User: The target is the YfcL protein from Pseudidiomarina.

Target sequence: MSAQLEFDQFVARLEQVFDQAVVEGTDDELFASGYLRGHFDLVVAQLELQQNRQPAAVMPALYSAVEQTRHELAPADQAHIQAMMRQLEAVS

Starting minibinder: SEEEKRKKQLEAVEELRKKVKEKEIEDEELRDLLFELLEKIENAEKYSRLAEGYLLSIGISLDNLNSPVIIEEVKKGLRKAIENIEKQ

Computed backbone of the complex, before any changes:
């Protein structure tokens, strides 16, 4: 399996977490899903621009982006974001 | 409260709108998608919290929208967020 195909399949697996939240999520889960999706889209695009198509690079970069920004959010929003980060890690 | 949460949401939307205007985004479609999603949040439908989250994270990183690869990916995400609001 090519590195690009493996990367795309990994990205799609994480995207299922966001897609499931859209279908089943509460309002707070929807906020967390949207917030993480924005950082995720940027992380994936940045990795592709760098030609770094390694699945293992995605979650560390996402974690770094979120940790740099989440402290400005309400505590309840931060908690839902952290819970969804665990969901993403679980399917990684 | 729900009223207080909505007030904070609308304040965040106004802040993001100012940021998007100040950035003077050259890509017309990206600019239009950003303003469209902001407007849909203001009209308060299902999924407005999803859109708020997406725009907040993108808004923090507007300076990173500096490559066609990144811009195209963000456009896809904006279109998806708009579609989610419009499903109702």
């Amino acid at each position: 399996m090519s590195a690009q195909l493996e990367f795309d399949q990994f990205v799609a697996r994480l995207e299922q977490v966001f897609d499931q939240a859209v279908v089943e999520g509460t309002d707070d889960e929807l906020f967390a899903s949207g917030y993480l999706r924005g950082h995720f889209d940027l992380v994936v695009a940045q990795l592709e621009l760098q030609q770094n198509r390694q699945p293992a690079a995605v979650m560390p970069a996402l974690y770094s982006a979120v940790e740099q920004t989440r402290h400005e959010l309400a505590p309840a929003d931060q908690a839902h974001i952290q819970a969804m980060m665990r969901q993403l890690e679980a399917v990684s | 409260s729900e009223e207080e949460k909505r007030k904070k949401q609308l304040e965040a939307v106004e802040e993001l709108r100012k940021k998007v205007k100040e950035k003077e985004i050259e890509d017309e479609e990206l600019r239009d998608l950003l303003f469209e999603l902001l407007e849909k949040i203001e009209n308060a439908e299902k999924y407005s919290r999803l859109a708020e989250g997406y725009l907040l994270s993108i808004g923090i990183s507007l300076d990173n929208l500096n490559s066609p690869v990144i811009i195209e990916e963000v456009k896809k995400g904006l279109r998806k967020a708009i579609e989610n609001i419009e499903k109702q």

All structures and binding effects here are computed predictions, not measurements. What does the binder swap F35E do?

Expert: Predicted binding is about the same. Neither side chain at this helix 2 position keeps steady contact with the target, and the starting design remains the running best.

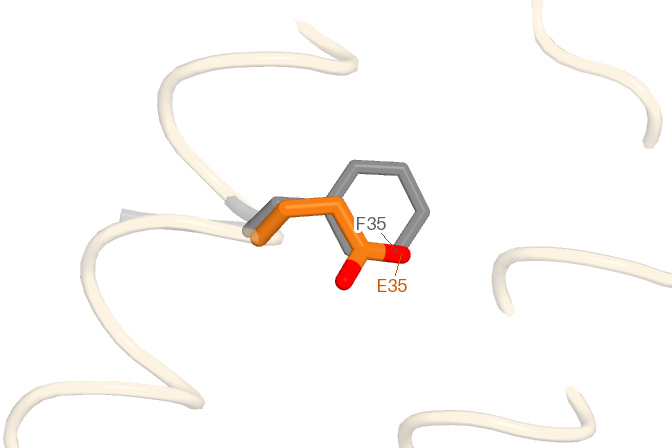
F35E, with the old side chain gray and the new one orange; target residues, blue in close-ups, are too distant to appear here. Each close-up shows one of several predicted models, with close polar atoms joined by dashes; the text follows the consensus of the predictions, so the two can differ.

User: What about N84W, in the binder's helix 4?

Expert: Predicted binding is stronger. N84 only grazes target V22, whereas W84 lies against target F18, V22 and R37 and hydrogen-bonds to D19. The broad ring probably helps by covering more surface, though contacts also shift elsewhere: binder N64 and S67 gain some, while Y47 and L50 lose some. N84W joins the running best.

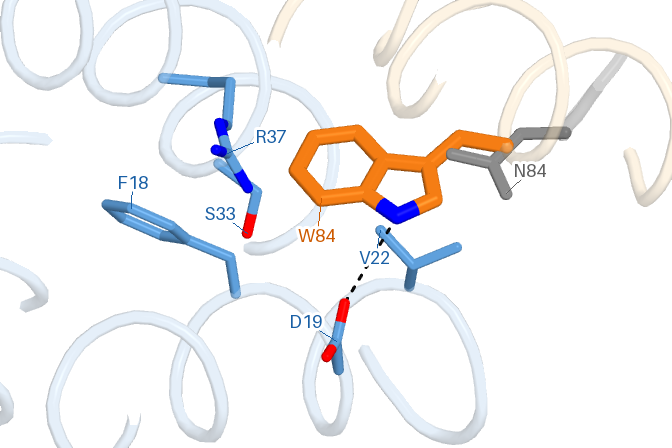
N84W beside target F18, D19, V22 and R37.

User: And I70F together with G77A?

Expert: The predicted effect is strongly negative. I70 rests on target A45, but F70 merely brushes target L42. A77 presses on target D41, which glycine hardly reached, and binder K80 loses its salt bridge to target D19. Extra bulk may unseat helix 4, but the trial cannot separate the two swaps.

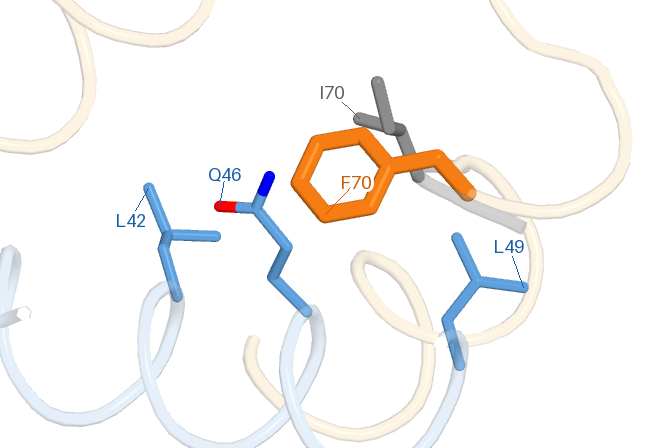
I70F near target L42, Q46 and L49, with the old binder overlaid on the new pose.

User: What happens with L56A, in helix 3?

Expert: Predicted binding is much weaker. L56 lies against both F31 and Y35 of the target, while alanine reaches only Y35. A methyl group seems too small to cover this aromatic patch.

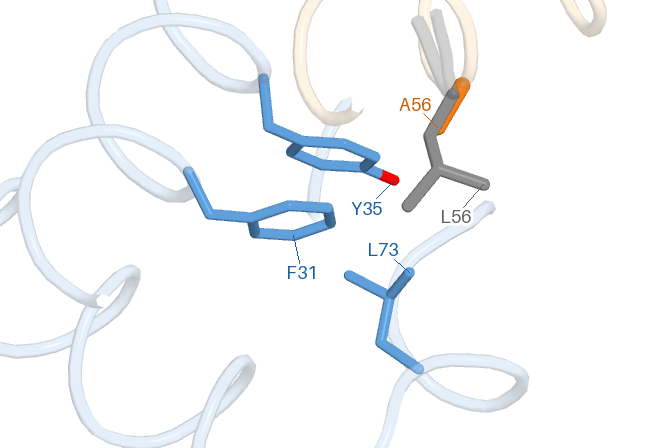
L56A with target F31, Y35 and L73.

User: How does S57T fare?

Expert: The predicted effect is neutral, so S57 stays. Serine hydrogen-bonds to the target backbone at G34 and Y35 and touches Y35, G38 and H39. Threonine keeps only the packing on target Y35 and G38, suggesting those hydrogen bonds are dispensable.

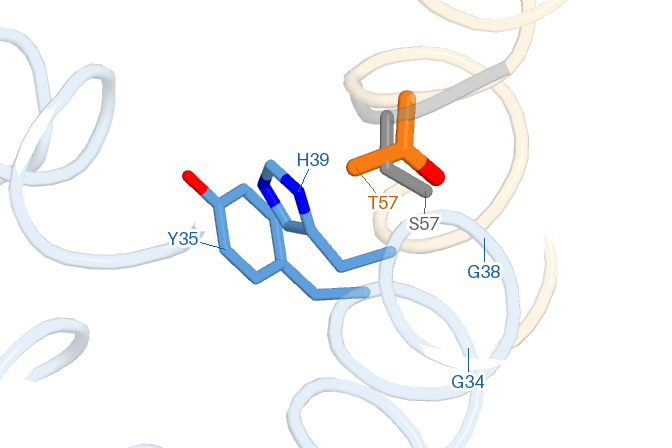
S57T beside target G34, Y35, G38 and H39.

User: What does L56R do?

Expert: It makes predicted binding weaker. Arginine still touches target F31 and Y35, but its charged tip probably suits these rings less well than leucine's hydrocarbon. Elsewhere, binder N64 and S67 lose their contacts with target L42 and L49, although binder K5 gains a salt bridge to target D27.

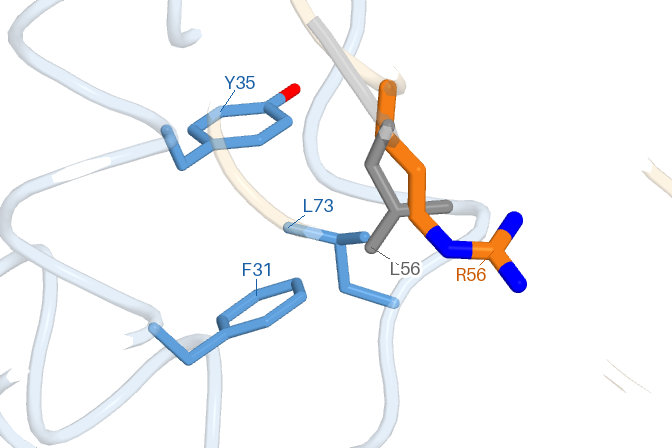
L56R with target F31, Y35 and L73.

User: And Y54H, also in helix 3?

Expert: The predicted effect is positive. Y54 sits against target G34, R37 and G38; histidine keeps the first two, and binder G53 gains a backbone hydrogen bond with target Y35. Glycines leave the target's backbone exposed here, so a smaller ring may let the helices fit together better. The running best now carries Y54H and N84W.

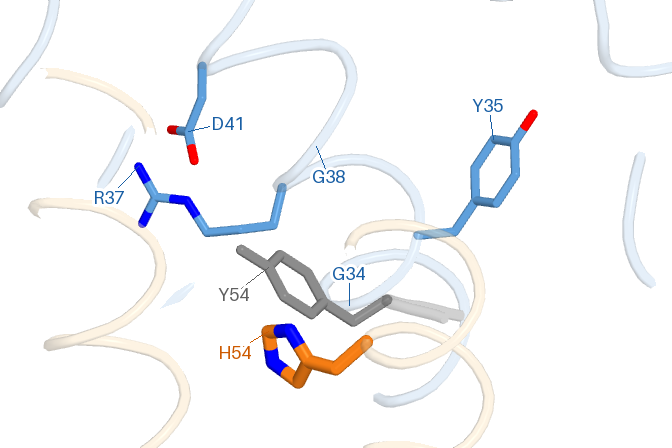
Y54H near target G34, Y35, R37 and G38.

User: What about R49V, in the same helix?

Expert: Predicted binding becomes far weaker. Valine retains the packing on target D27 and F31 but loses arginine's salt bridges to target D28 and D77. The backbone bond from binder G53 also goes. This acidic patch appears to need a long, positively charged partner.

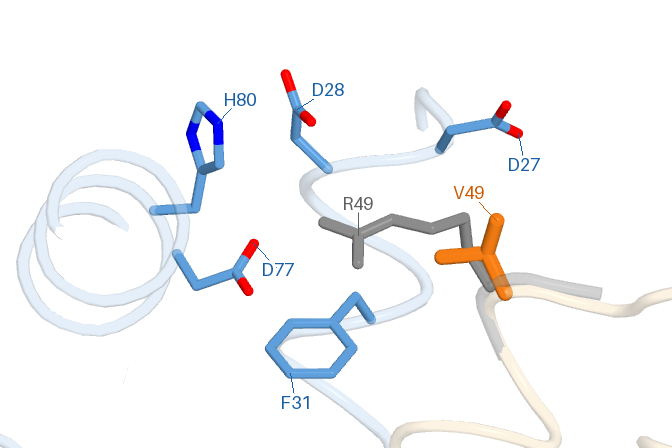
R49V among target D27, D28, F31 and D77.

User: How does L56V turn out?

Expert: Its predicted effect is negative. Valine keeps target Y35 but misses F31, and binder I60 loses its own contact with Y35. Being hydrophobic is apparently not enough without leucine's reach.

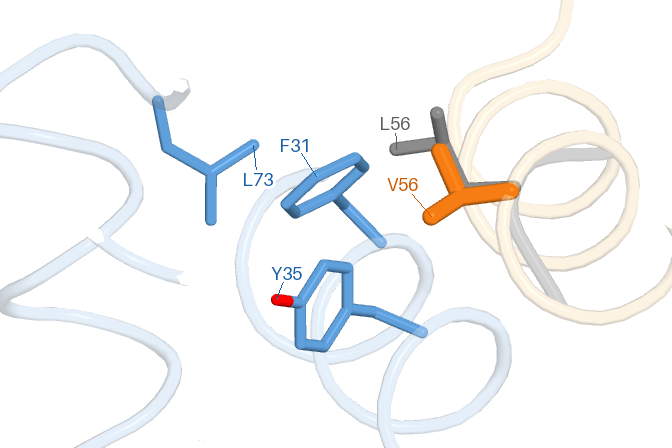
L56V with target F31, Y35 and L73.

User: What about pairing I70W with W84V?

Expert: Predicted binding is weaker. Binder position 70 moves from target A45 and L49 to L42 and A45. V84 keeps target V22 but gives up F18, D19 and R37. This trial alone cannot tell which swap is responsible.

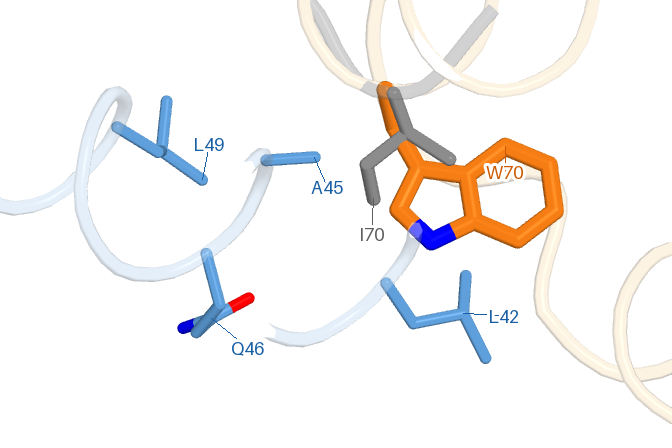
I70W beside target L42, A45, Q46 and L49.

User: And V69I, in helix 4?

Expert: Predicted binding hardly changes, and V69 stays. Both side chains rest on target A45 and L49, so the extra carbon finds no new partner.

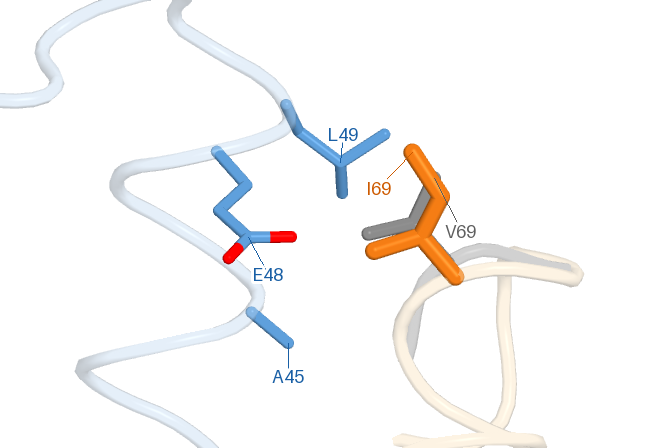
V69I near target A45, E48 and L49.

User: What does W84I do alone?

Expert: The predicted effect is neutral, so the running best keeps W84. Isoleucine holds target V22 while losing F18, D19 and R37. The contacts don't explain why this is tolerated, given tryptophan's earlier benefit. It does hint that I70W was the costlier swap in the pair with W84V.

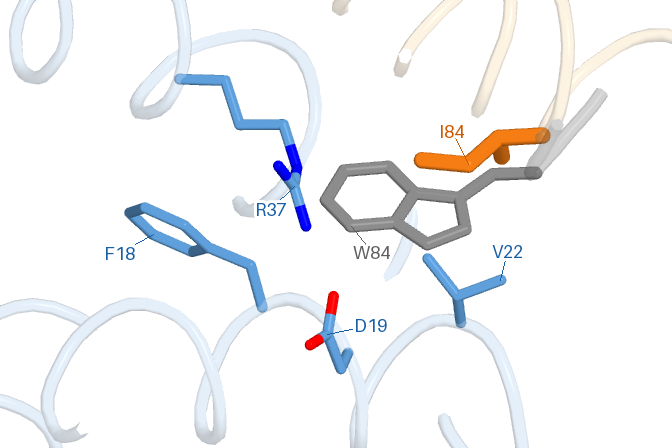
W84I with target F18, D19, V22 and R37.

User: How about S57A plus W84N?

Expert: Together they leave predicted binding about level, and neither is kept. Alanine loses serine's hydrogen bonds to the target backbone at G34, Y35 and G38, while N84 retains only target V22. Neither the hydroxyl nor the large ring seems essential here, though opposing effects could cancel.

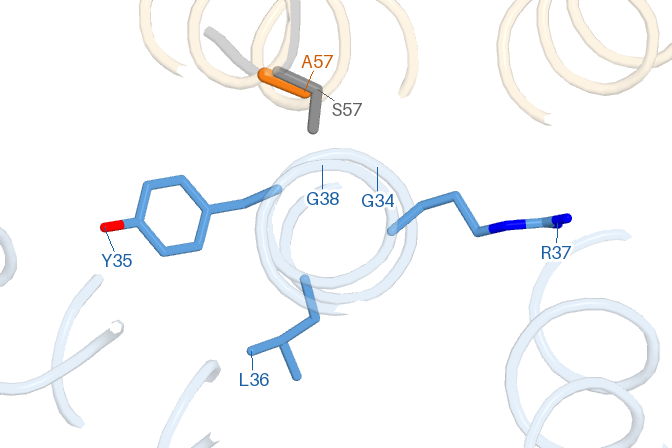
S57A beside target G34, Y35 and G38.

User: What happens with the charge reversal E73R?

Expert: Predicted binding is essentially unchanged, so E73 stays. Glutamate sits near the like charges of target E15 and D41. Arginine removes that repulsion, keeps touching target V44 and A45 and forms a salt bridge with E48, but stops packing on D41. The new charge pair may repay little more than the cost of shedding water.

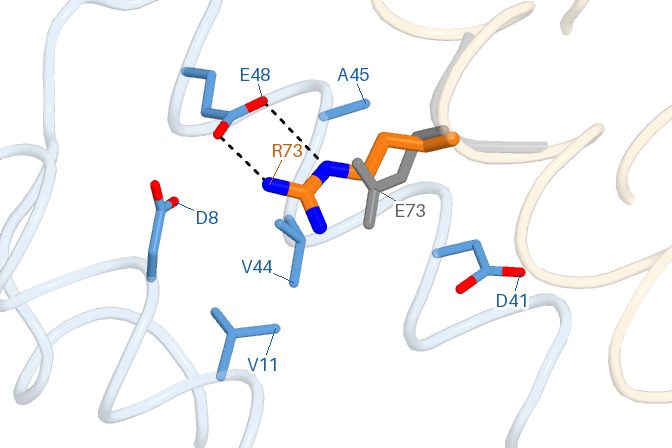
E73R among target D41, V44, A45 and E48.

User: And R49W?

Expert: The predicted effect is large and negative. Tryptophan still lies on target D27 and F31 and adds a hydrogen bond to D27, but the salt bridges to target D28 and D77 vanish. With both small and large neutral replacements faring badly, charge is the likely requirement.

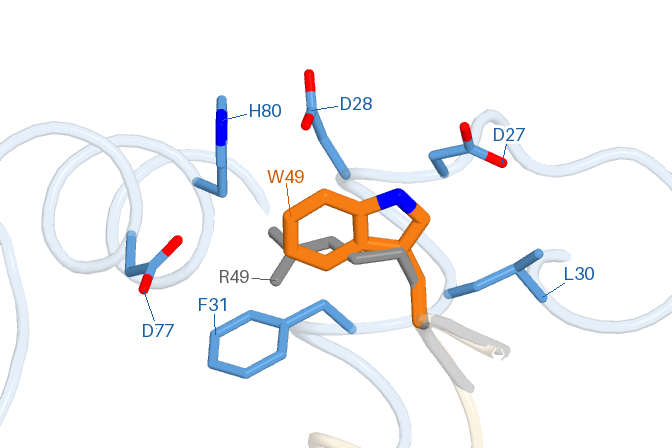
R49W among target D27, D28, F31 and D77.

User: What about S57M with V69F?

Expert: Predicted binding is much weaker. Methionine trades serine's backbone hydrogen bonds for contact with target G38, and binder H54 loses target G34 and R37. F69 keeps target A45 and L49 and adds E48. A long side chain at 57 may wedge the helices apart, although V69F could contribute too.

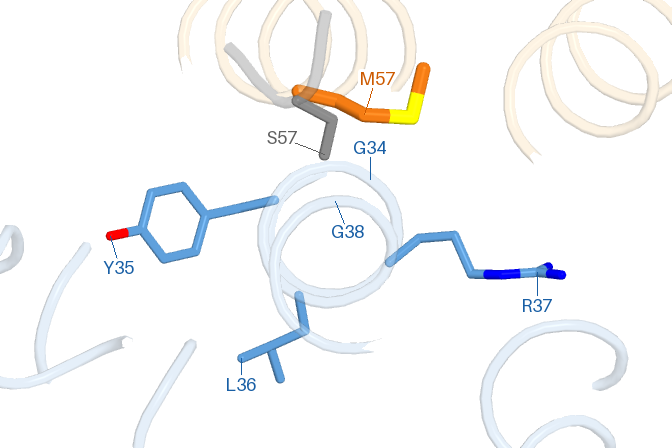
S57M beside target G34, Y35, R37 and G38.

User: How does L50T, in helix 3, fare?

Expert: It has a strongly negative predicted effect. Threonine touches target L30 just as leucine does, but binder G53 loses its backbone bond and H54 leaves target G34 and R37. Being short, polar and less suited to a helix, threonine may seat this stretch poorly.

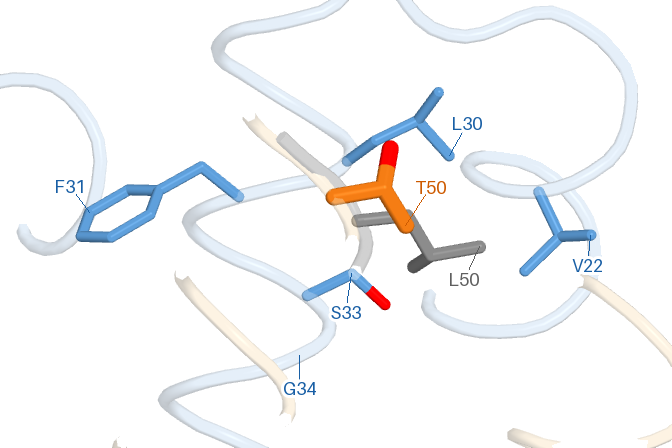
L50T near target V22, L30, S33 and G34.

User: What does G53Q do?

Expert: Predicted binding is weaker. The binder shifts, and glycine's backbone bond with target Y35 gives way to glutamine packing on target V22 and hydrogen-bonding to S33, R37 and the F18 backbone. Binder R49 loses its contacts with target D27, D28 and F31. The original pose probably has no room for so long a side chain.

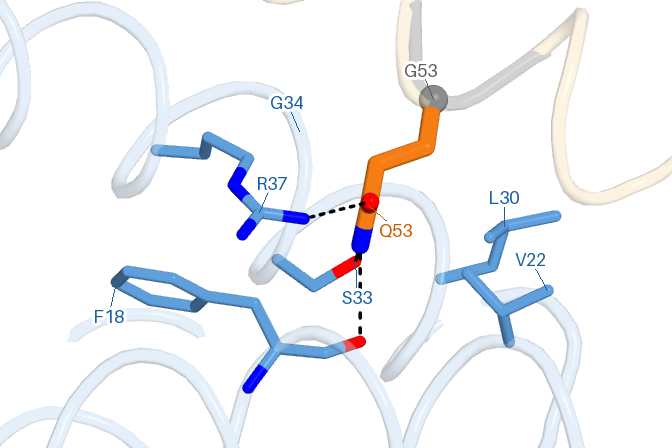
G53Q near target F18, V22, S33 and R37, with the old binder overlaid on the new pose.

User: And S61Y combined with W84N?

Expert: Predicted binding is stronger, and both swaps enter the running best. S61 only skims target G38, whereas Y61 lies against target G38 and D41 and hydrogen-bonds to D41. Binder I60 also gains target L42, while N84 keeps just V22 of tryptophan's partners. The new contacts make tyrosine a plausible contributor, but neither swap is tested alone on this design.

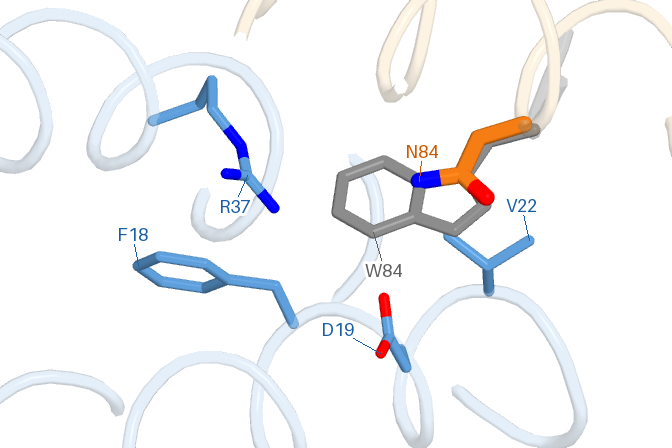
W84N with target F18, D19, V22 and R37.

User: Which design comes out best overall?

Expert: The one carrying Y54H and S61Y, with position 84 back to its original asparagine. Its predicted binding is much stronger than the starting design's, and its interface is modelled with confidence.

Final sequence: SEEEKRKKQLEAVEELRKKVKEKEIEDEELRDLLFELLEKIENAEKYSRLAEGHLLSIGIYLDNLNSPVIIEEVKKGLRKAIENIEKQ

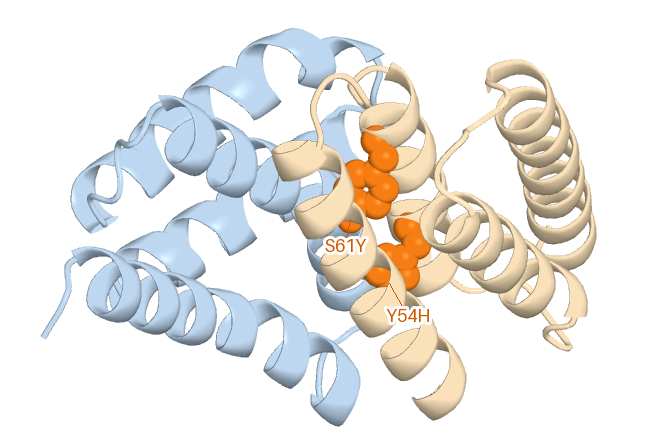
The final complex, with the target pale blue, the binder pale orange and side chains that differ from the start as orange spheres.

User: What does this target want from a binder?

Expert: The predictions favor an interface carried mainly by the binder's helix 3. Binder R49 supplies a long, positive side chain for target D28 and D77. Leucine suits binder position 50, against target V22 and L30, and position 56, across target F31 and Y35. Facing the exposed backbone around target G34 and G38, the binder does best with glycine at 53, histidine rather than tyrosine at 54, and a small residue at 57. The best design also has a tyrosine at 61 reaching target D41.

In helix 4, medium-sized aliphatic residues at binder positions 69 and 70 cover target A45 and L49. Position 73 accepts either charge, and 84 tolerates several side chains once H54 is present.

The predictions disfavor removing the binder's charge at 49, replacing either leucine with something shorter or more polar, and putting a long side chain at 53. Extra bulk at 57, 69, 70 or 77 also looks risky, though that evidence comes only from paired swaps.